A lone phenylalanine, on a loop just ahead of a leucine-rich helix, marked the site on this Streptomycetaceae polyketide cyclase. All structures and binding outcomes here were predicted in silico, not measured.

The target: MQWKTRIGVAASPDALWKVVAEVERWPEFIATMRRVEPLDDRELGPGSLVLIAQPRMPVLRWRITEWTPGRSFTWQSTSAGVTTTATHAVAPADGGSALTLGVGQTGFLAPLVGLLTGRQTRRYVEIEAMSTKSRAEESA

The starting minibinder, 94 residues long: GLSEEERARRRRRRMFRQMAEAFEIEEQAGSDDPELREFFDLLRELAEKFESSDDEEAVERFFRNMRYMKEEFAAADERERRAVLELLRRMAEQ

A model of the two together, with the target as the first chain:
Amino acid sequence: MQWKTRIGVAASPDALWKVVAEVERWPEFIATMRRVEPLDDRELGPGSLVLIAQPRMPVLRWRITEWTPGRSFTWQSTSAGVTTTATHAVAPADGGSALTLGVGQTGFLAPLVGLLTGRQTRRYVEIEAMSTKSRAEESA
Amino acid sequence: GLSEEERARRRRRRMFRQMAEAFEIEEQAGSDDPELREFFDLLRELAEKFESSDDEEAVERFFRNMRYMKEEFAAADERERRAVLELLRRMAEQ
């Protein structure tokens, strides 16, 4: 499975990035993020581990694989036969900024996991995008 | 509903029925590998729970890769097989 969404945000790219990058605060405004806990005692960057709990999903450990301050980050979670990759990108746009969220799955069980969880995953990503937009616009 | 939406639903149900028949044939072939048999039973159970899925591309991708998934599980080592079965069992319980 591979899917992404892009939405406009009435806030500066810097304001949007601040909301996106402070992942431990996501549970404050993203209803589908019950727990987001960085596991390393350092600033987030490549190799950082973050524990995430979401409704009706296993608690998953995500590894940051790309971190470009002010622009984007990517993380991956690997479980039995499936690797899920989630991307988060911020860009300037008319009216302020744009948020792009993407999710993709690879591995030999990806066809099954995509069938069973694909609609839920897309819905959770849409909620994340809209909640992040709202939080960023409150601060603008 | 829309006529095209109803045709798509009928195609998905037929695909799931064909899949269930294929799983039954594989099970009847008498696998001596208990973990592979459990893998198929869980795949069937999970797929049946999502028979009404409207994501036709995901359904088609699952069918297209069913043999590949079987081959990869059969070749997996004991640790990976255990992790896969545990994941599938949890998903089936939901």

Binder helices 2, 3 and 4 gathered around that phenylalanine, F108, and the target's L109, P111, L112, L115 and L116. Helix 4 also reached target A80, while two binder aspartates paired with target R119 and R122. Each mutant was built on and compared with the reference, the best design at that point.

The first mutant combined F16L in helix 1 with S53K in a loop. Both original residues grazed target L115, and S53 also brushed R119. What the pair did, basically, was sharply reduce predicted binding. No reliable complex emerged, so the contacts offered no explanation.

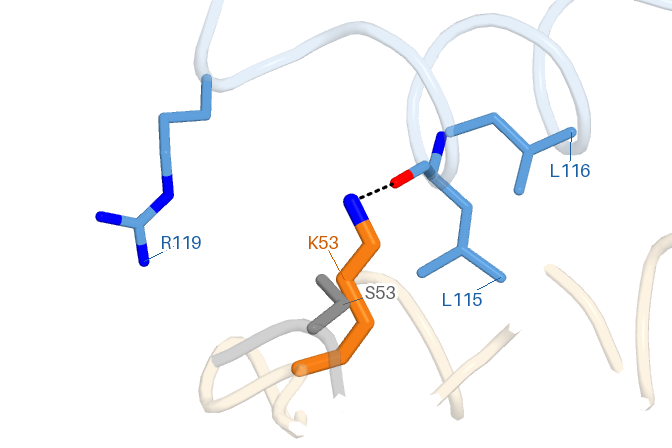
S53K beside target L115, L116 and R119, with the old side chain gray, the new one orange and target residues blue. Each close-up shows one of several predicted models, with close polar atoms joined by dashes; some don't hold up in repeat predictions, and the text doesn't count them.

D55E lengthened the loop aspartate paired with target R122, and V59I enlarged a helix 3 residue resting on target L115. As for predicted binding, it suffered badly. The binder could not be placed with confidence; even these conservative substitutions may have upset a close fit.

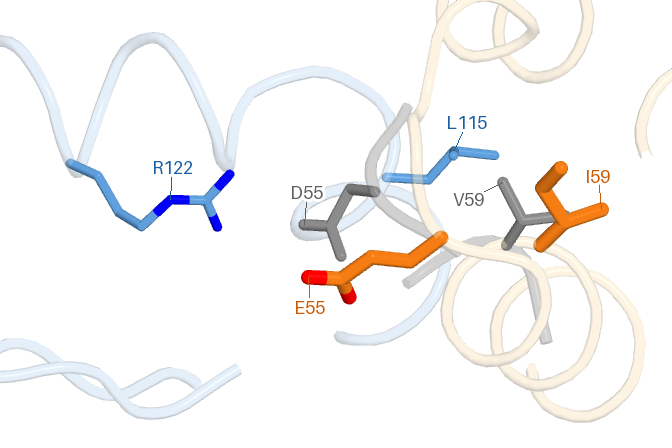
D55E and V59I, overlaid on the earlier pose, with target L115 and R122.

R90F and M91Y put two rings on helix 4, where R90 had skimmed target P58 and M91 had met L116. They rendered the binder more potent in the prediction, and this mutant became the reference. F90 lay against target R56, M57 and P58, Y91 covered L116 and T117, and binder A83 and L88 joined the interface. The rings probably buried more surface than the flexible chains had, though their shares could not be separated.

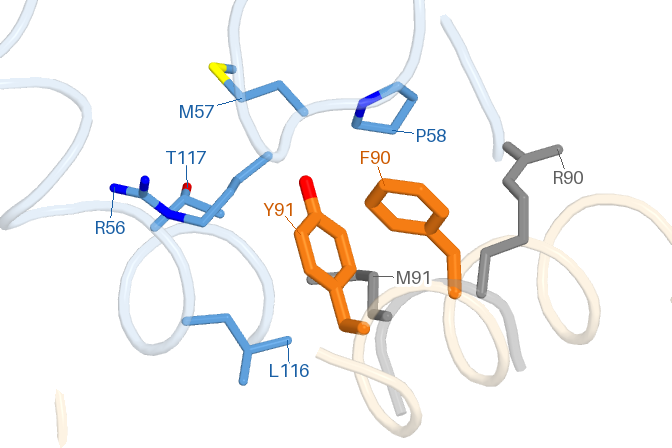
R90F and M91Y with target R56, M57, P58, L116 and T117.

F39N removed a helix 2 ring lightly touching target L109, alongside D55E at the salt bridge to R122. Per the model, this probably lowered affinity. E55 kept the bridge, but N39 found no lasting partner, and binder Y91 traded target L116 for P58 as binder F16 reached L116. Lost hydrophobic cover or the longer acid could have been responsible.

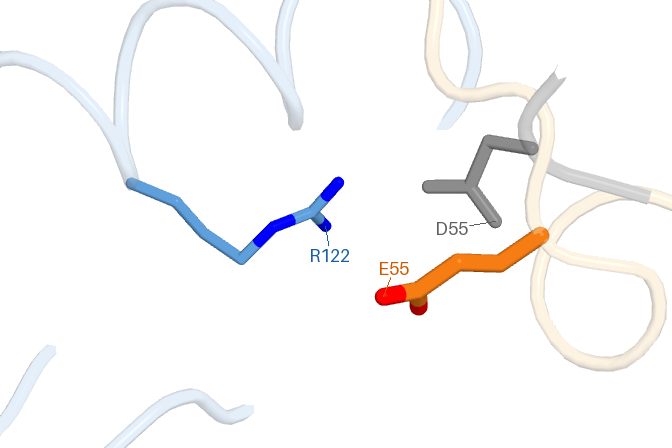
D55E with target R122.

F62L and Y68W in helix 3 came with L87F and F90V in helix 4. On the target, F62 had touched L112 and L115, Y68 had met F108, L87 had met A80, and F90 had spanned R56 to P58. The mutant was predicted to bind far less strongly. L62 and W68 kept those partners and F87 added target P58 and V113, but V90 reached only P58, and binder M69 left P111. Uncovering the loop plausibly contributed.

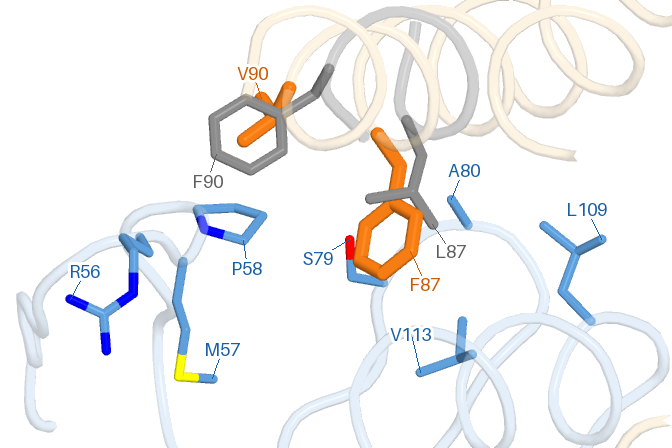
L87F and F90V with target R56, M57, P58, A80 and V113.

E72Q and L87E altered residues lying on target F108 and A80, while F90R and Y91M withdrew the rings from target R56 to P58, L116 and T117. With these in place, modelled engagement was far worse than the reference's, with no trustworthy pose. Since the starting design had docked with R90 and M91, suspicion fell on the other two, especially L87E, which put a charge against a nonpolar patch.

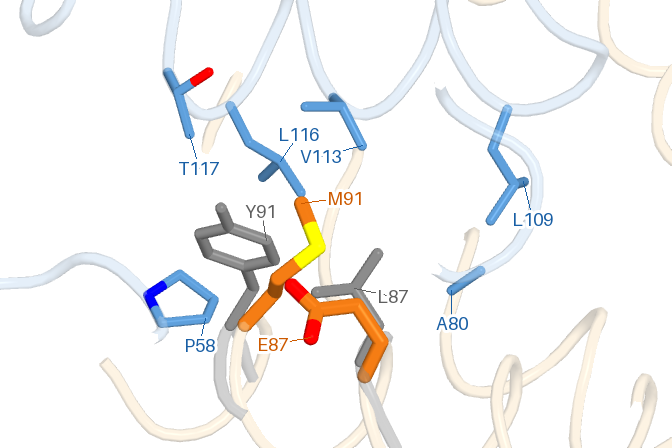
L87E and Y91M, overlaid on the earlier pose, with target P58, A80, L116 and T117.

F50L, N65F, V84F and Y91N spanned three helices. F50 had covered target L112, L115 and L116; N65 had touched P111; V84, A80 and L109; and Y91, L116 and T117. In essence, they cut predicted binding drastically. The complex was left undefined, perhaps because bulk was removed at two positions and crowded in at two others.

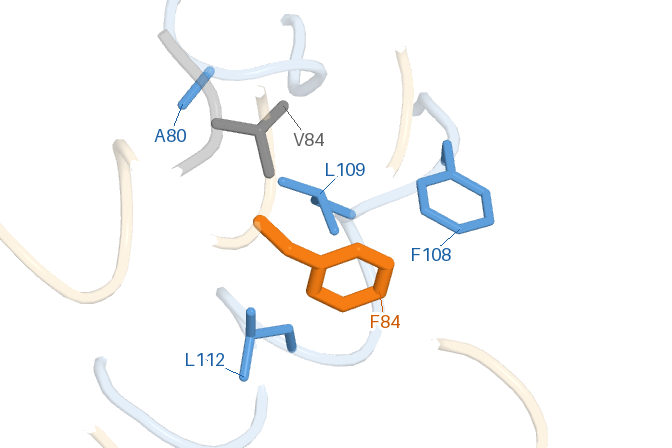
V84F with target A80, F108, L109 and L112.

F62Y and A83S each added a hydroxyl, the first over target L112 and L115, the second beside target A80. For this pair, predicted binding was about unchanged, and the reference stayed. Both kept their partners, although binder V59 slipped off L115. There seemed to be room for the hydroxyls, but little to gain.

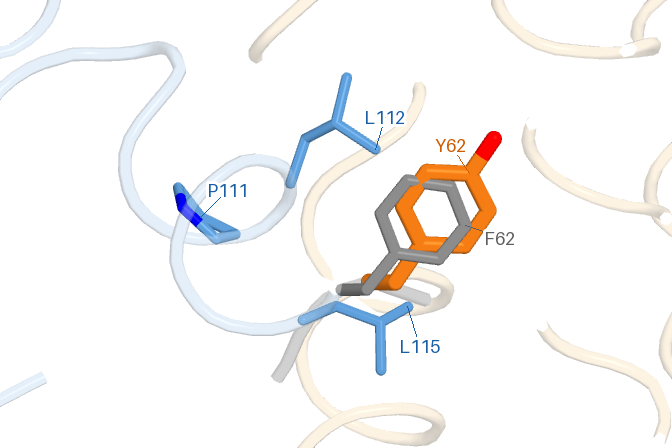
F62Y with target P111, L112 and L115.

N65Q lengthened the helix 3 amide on target P111, and F90V shrank the residue covering target R56 to P58. Together they left the binder less potent in the model. Q65 retained P111, but V90 held only P58, and binder D55, V59 and M69 lost target R122, L115 and P111, respectively. Valine looked too short for the loop, though N65Q may have shared the blame.

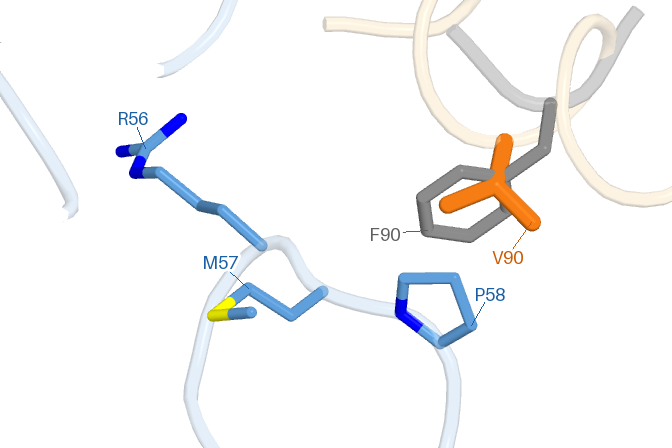
F90V with target R56, M57 and P58.

L43F enlarged a helix 2 residue against target L112, and E72L removed the helix 3 charge beside F108. According to the model, affinity probably fell steeply. No dependable pose remained to show why, though a ring at 43 might have crowded L112.

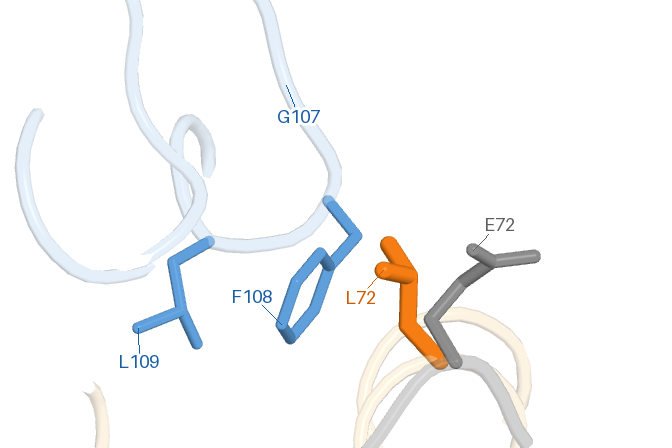
E72L, overlaid on the earlier pose, with target G107, F108 and L109.

R61K and F62Y changed neighbours in helix 3, where R61 had brushed target M1 and P111 and F62 had covered L112 and L115. This mutant was expected to bind about as strongly as the reference, and was not kept. K61 settled on P111 and Y62 held both leucines, suggesting that preserving the charge and the ring was enough.

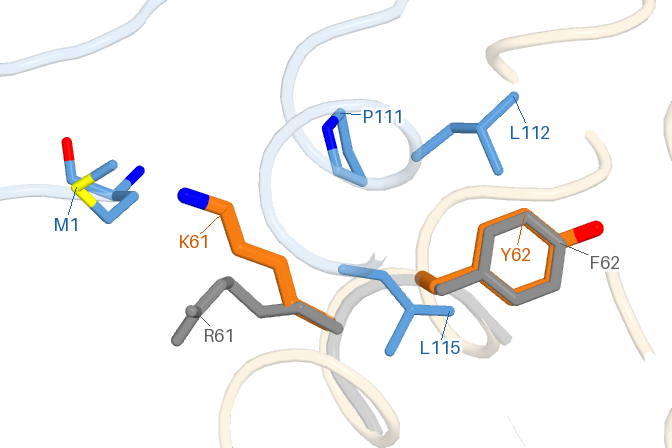
R61K and F62Y with target M1, P111, L112 and L115.

F39L, D54I, F62Y and Y68D came next. F39 and D54 had only grazed target L109 and R119, whereas F62 lay on L112 and L115, and Y68 on F108. With all four in place, the target was predicted to be engaged less well. Only Y62 stayed in steady contact, and binder M69 lost P111. Tyrosine at 62 had been tolerated, so the cost probably lay among the other three.

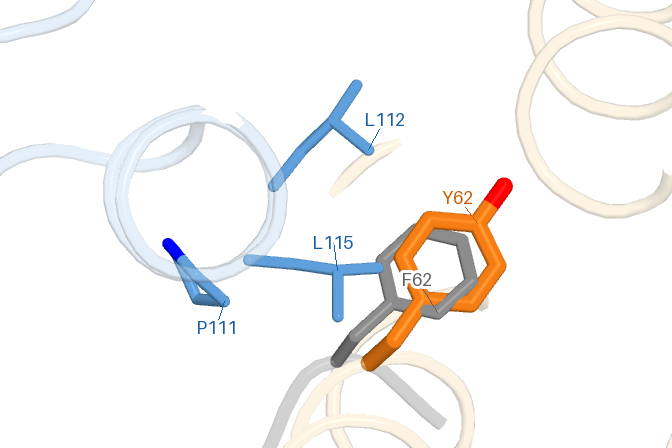
F62Y with target P111, L112 and L115.

K49I replaced a helix 2 lysine with no stable target contact, and Y68R replaced the ring on target F108. What they did was boost predicted binding, and both entered the reference. I49 took over target L116 from binder F50, while R68 had no lasting partner. The new hydrophobic contact was the likelier benefit, and the ring at 68 appeared dispensable.

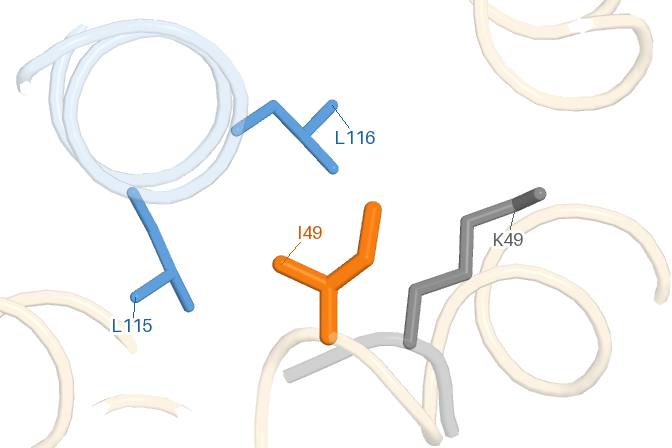
K49I with target L115 and L116.

A8K in helix 1, S31A and D32G in a loop, and M66L in helix 3 all changed residues lacking regular contact with the target. Here, computed binding improved greatly, and all four were carried forward. The new residues made no steady contact either, and binder F50 lost L112, so the interface did not explain the gain. An effect on the binder's own fold was possible.

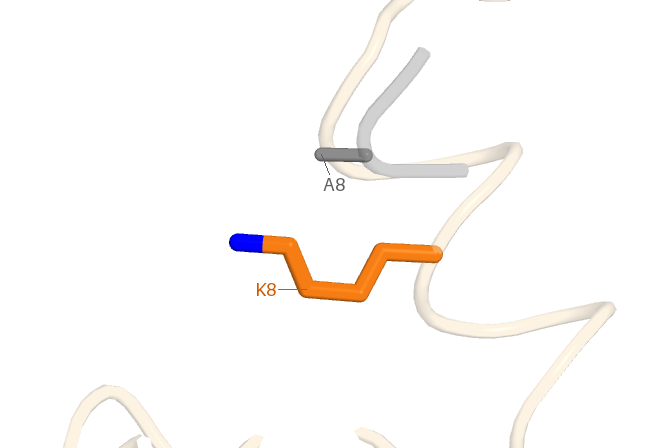
A8K, with the old binder overlaid on the new pose and no target residue near enough to draw.

F62W enlarged the ring on target L112 and L115, and Q94H changed the terminal residue lying against target R56. In the model, they made the binder far less potent. W62 kept only L112, H94 let go of R56, and binder L43 and M69 both came off L112, with M69 also losing P111. The indole was probably too large for a space that had accepted tyrosine.

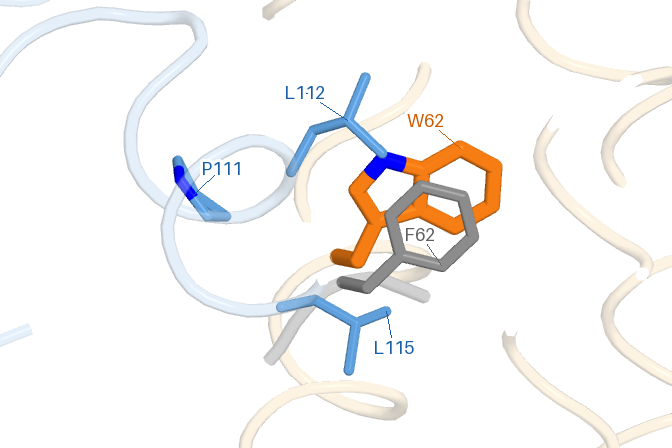
F62W with target P111, L112 and L115.

F50W, M69I, F73Y and F90N followed. F50 had touched target L115, M69 had spanned L109, P111 and L112, F73 had skimmed F108, and F90 had covered R56 to P58. Per the model, the set probably lowered affinity severely. W50 and Y73 kept their predecessors' contacts and binder V59 regained L115, but I69 held only P111 and N90 merely grazed P58. Lost reach at 69 and 90 seemed the likeliest cause.

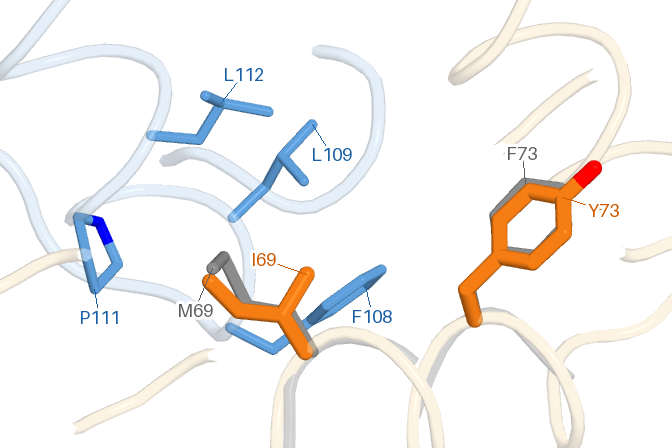
M69I and F73Y with target F108, L109, P111 and L112.

Y91S removed the ring over target P58, L116 and T117, and Q94D made the residue beside target R56 acidic. The mutant was predicted to bind much more weakly. D94 formed a salt bridge with R56 and binder F50 regained L112, but S91 retained only L116. An ion pair at the chain's end apparently could not replace the surface the tyrosine had buried.

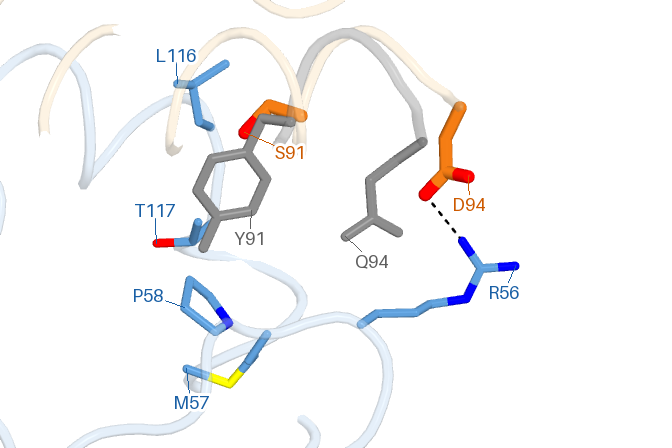
Y91S and Q94D with target R56, M57, P58, L116 and T117.

A58E changed a helix 3 alanine just reaching target L115, and L88W a helix 4 leucine on L112. With both in place, predicted engagement fell far below the reference's. E58 paired with target R119 and W88 spread over L109, L112 and L116, but binder L43 and I49 lost L112 and L116, respectively. The tryptophan may have wedged helix 2 away.

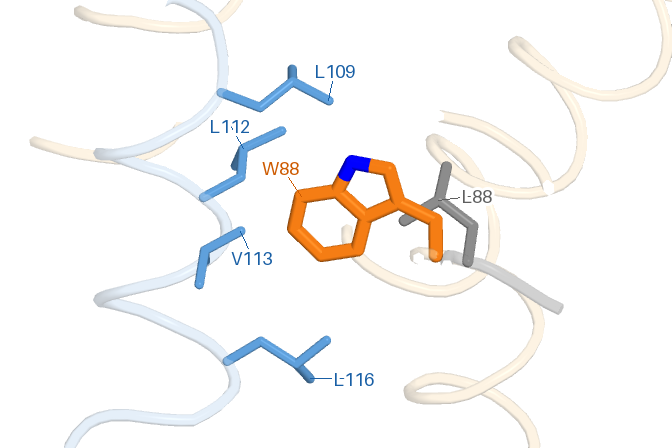
L88W with target L109, L112, V113 and L116.

The best design was therefore the fourteenth mutant, carrying A8K, S31A, D32G, K49I, M66L, Y68R, R90F and M91Y. It was predicted to bind far better than the start, through a confidently modelled interface.

Its sequence: GLSEEERKRRRRRRMFRQMAEAFEIEEQAGAGDPELREFFDLLRELAEIFESSDDEEAVERFFRNLRRMKEEFAAADERERRAVLELLRFYAEQ

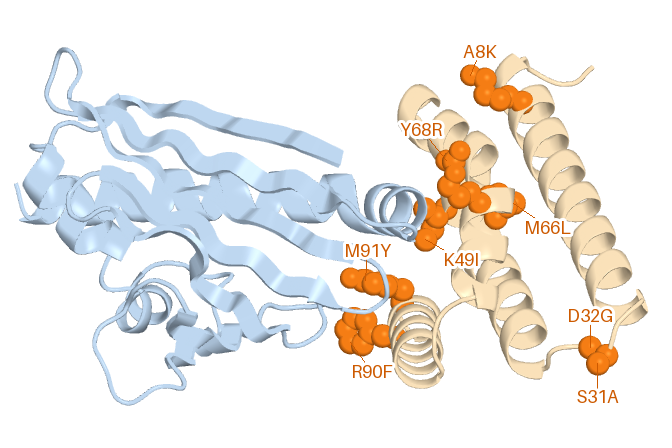
The final complex, with the target pale blue, the binder pale orange and side chains that differ from the start as orange spheres.

The predictions favored a closely fitted hydrophobic cover for the target's leucine-rich stretch, from L109 to L116. Binder F39, L43, L46, I49 and F50 supplied it from helix 2, F62 and M69 from helix 3, and V84 and L88 from helix 4. Position 62 took phenylalanine or tyrosine, and 69 seemed to suit a long, flexible chain. Binder A83 and L87 covered target A80, while polar residues lined the rim: R61 and N65 at target P111, and E72 and E80 at F108, with E80 also hydrogen-bonding to the backbone of target G81.

The most consistent preference was for aromatic rings at binder 90 and 91, bridging the target's R56 to P58 loop and its L116 and T117. Every mutant that gave up either ring fared worse. Because substitutions always came in groups, individual verdicts remained inferences, but the predictions argued against small or polar replacements for those rings, tryptophan at 62 or 88, an acid at 87, and new salt bridges gained while hydrophobic contacts were lost.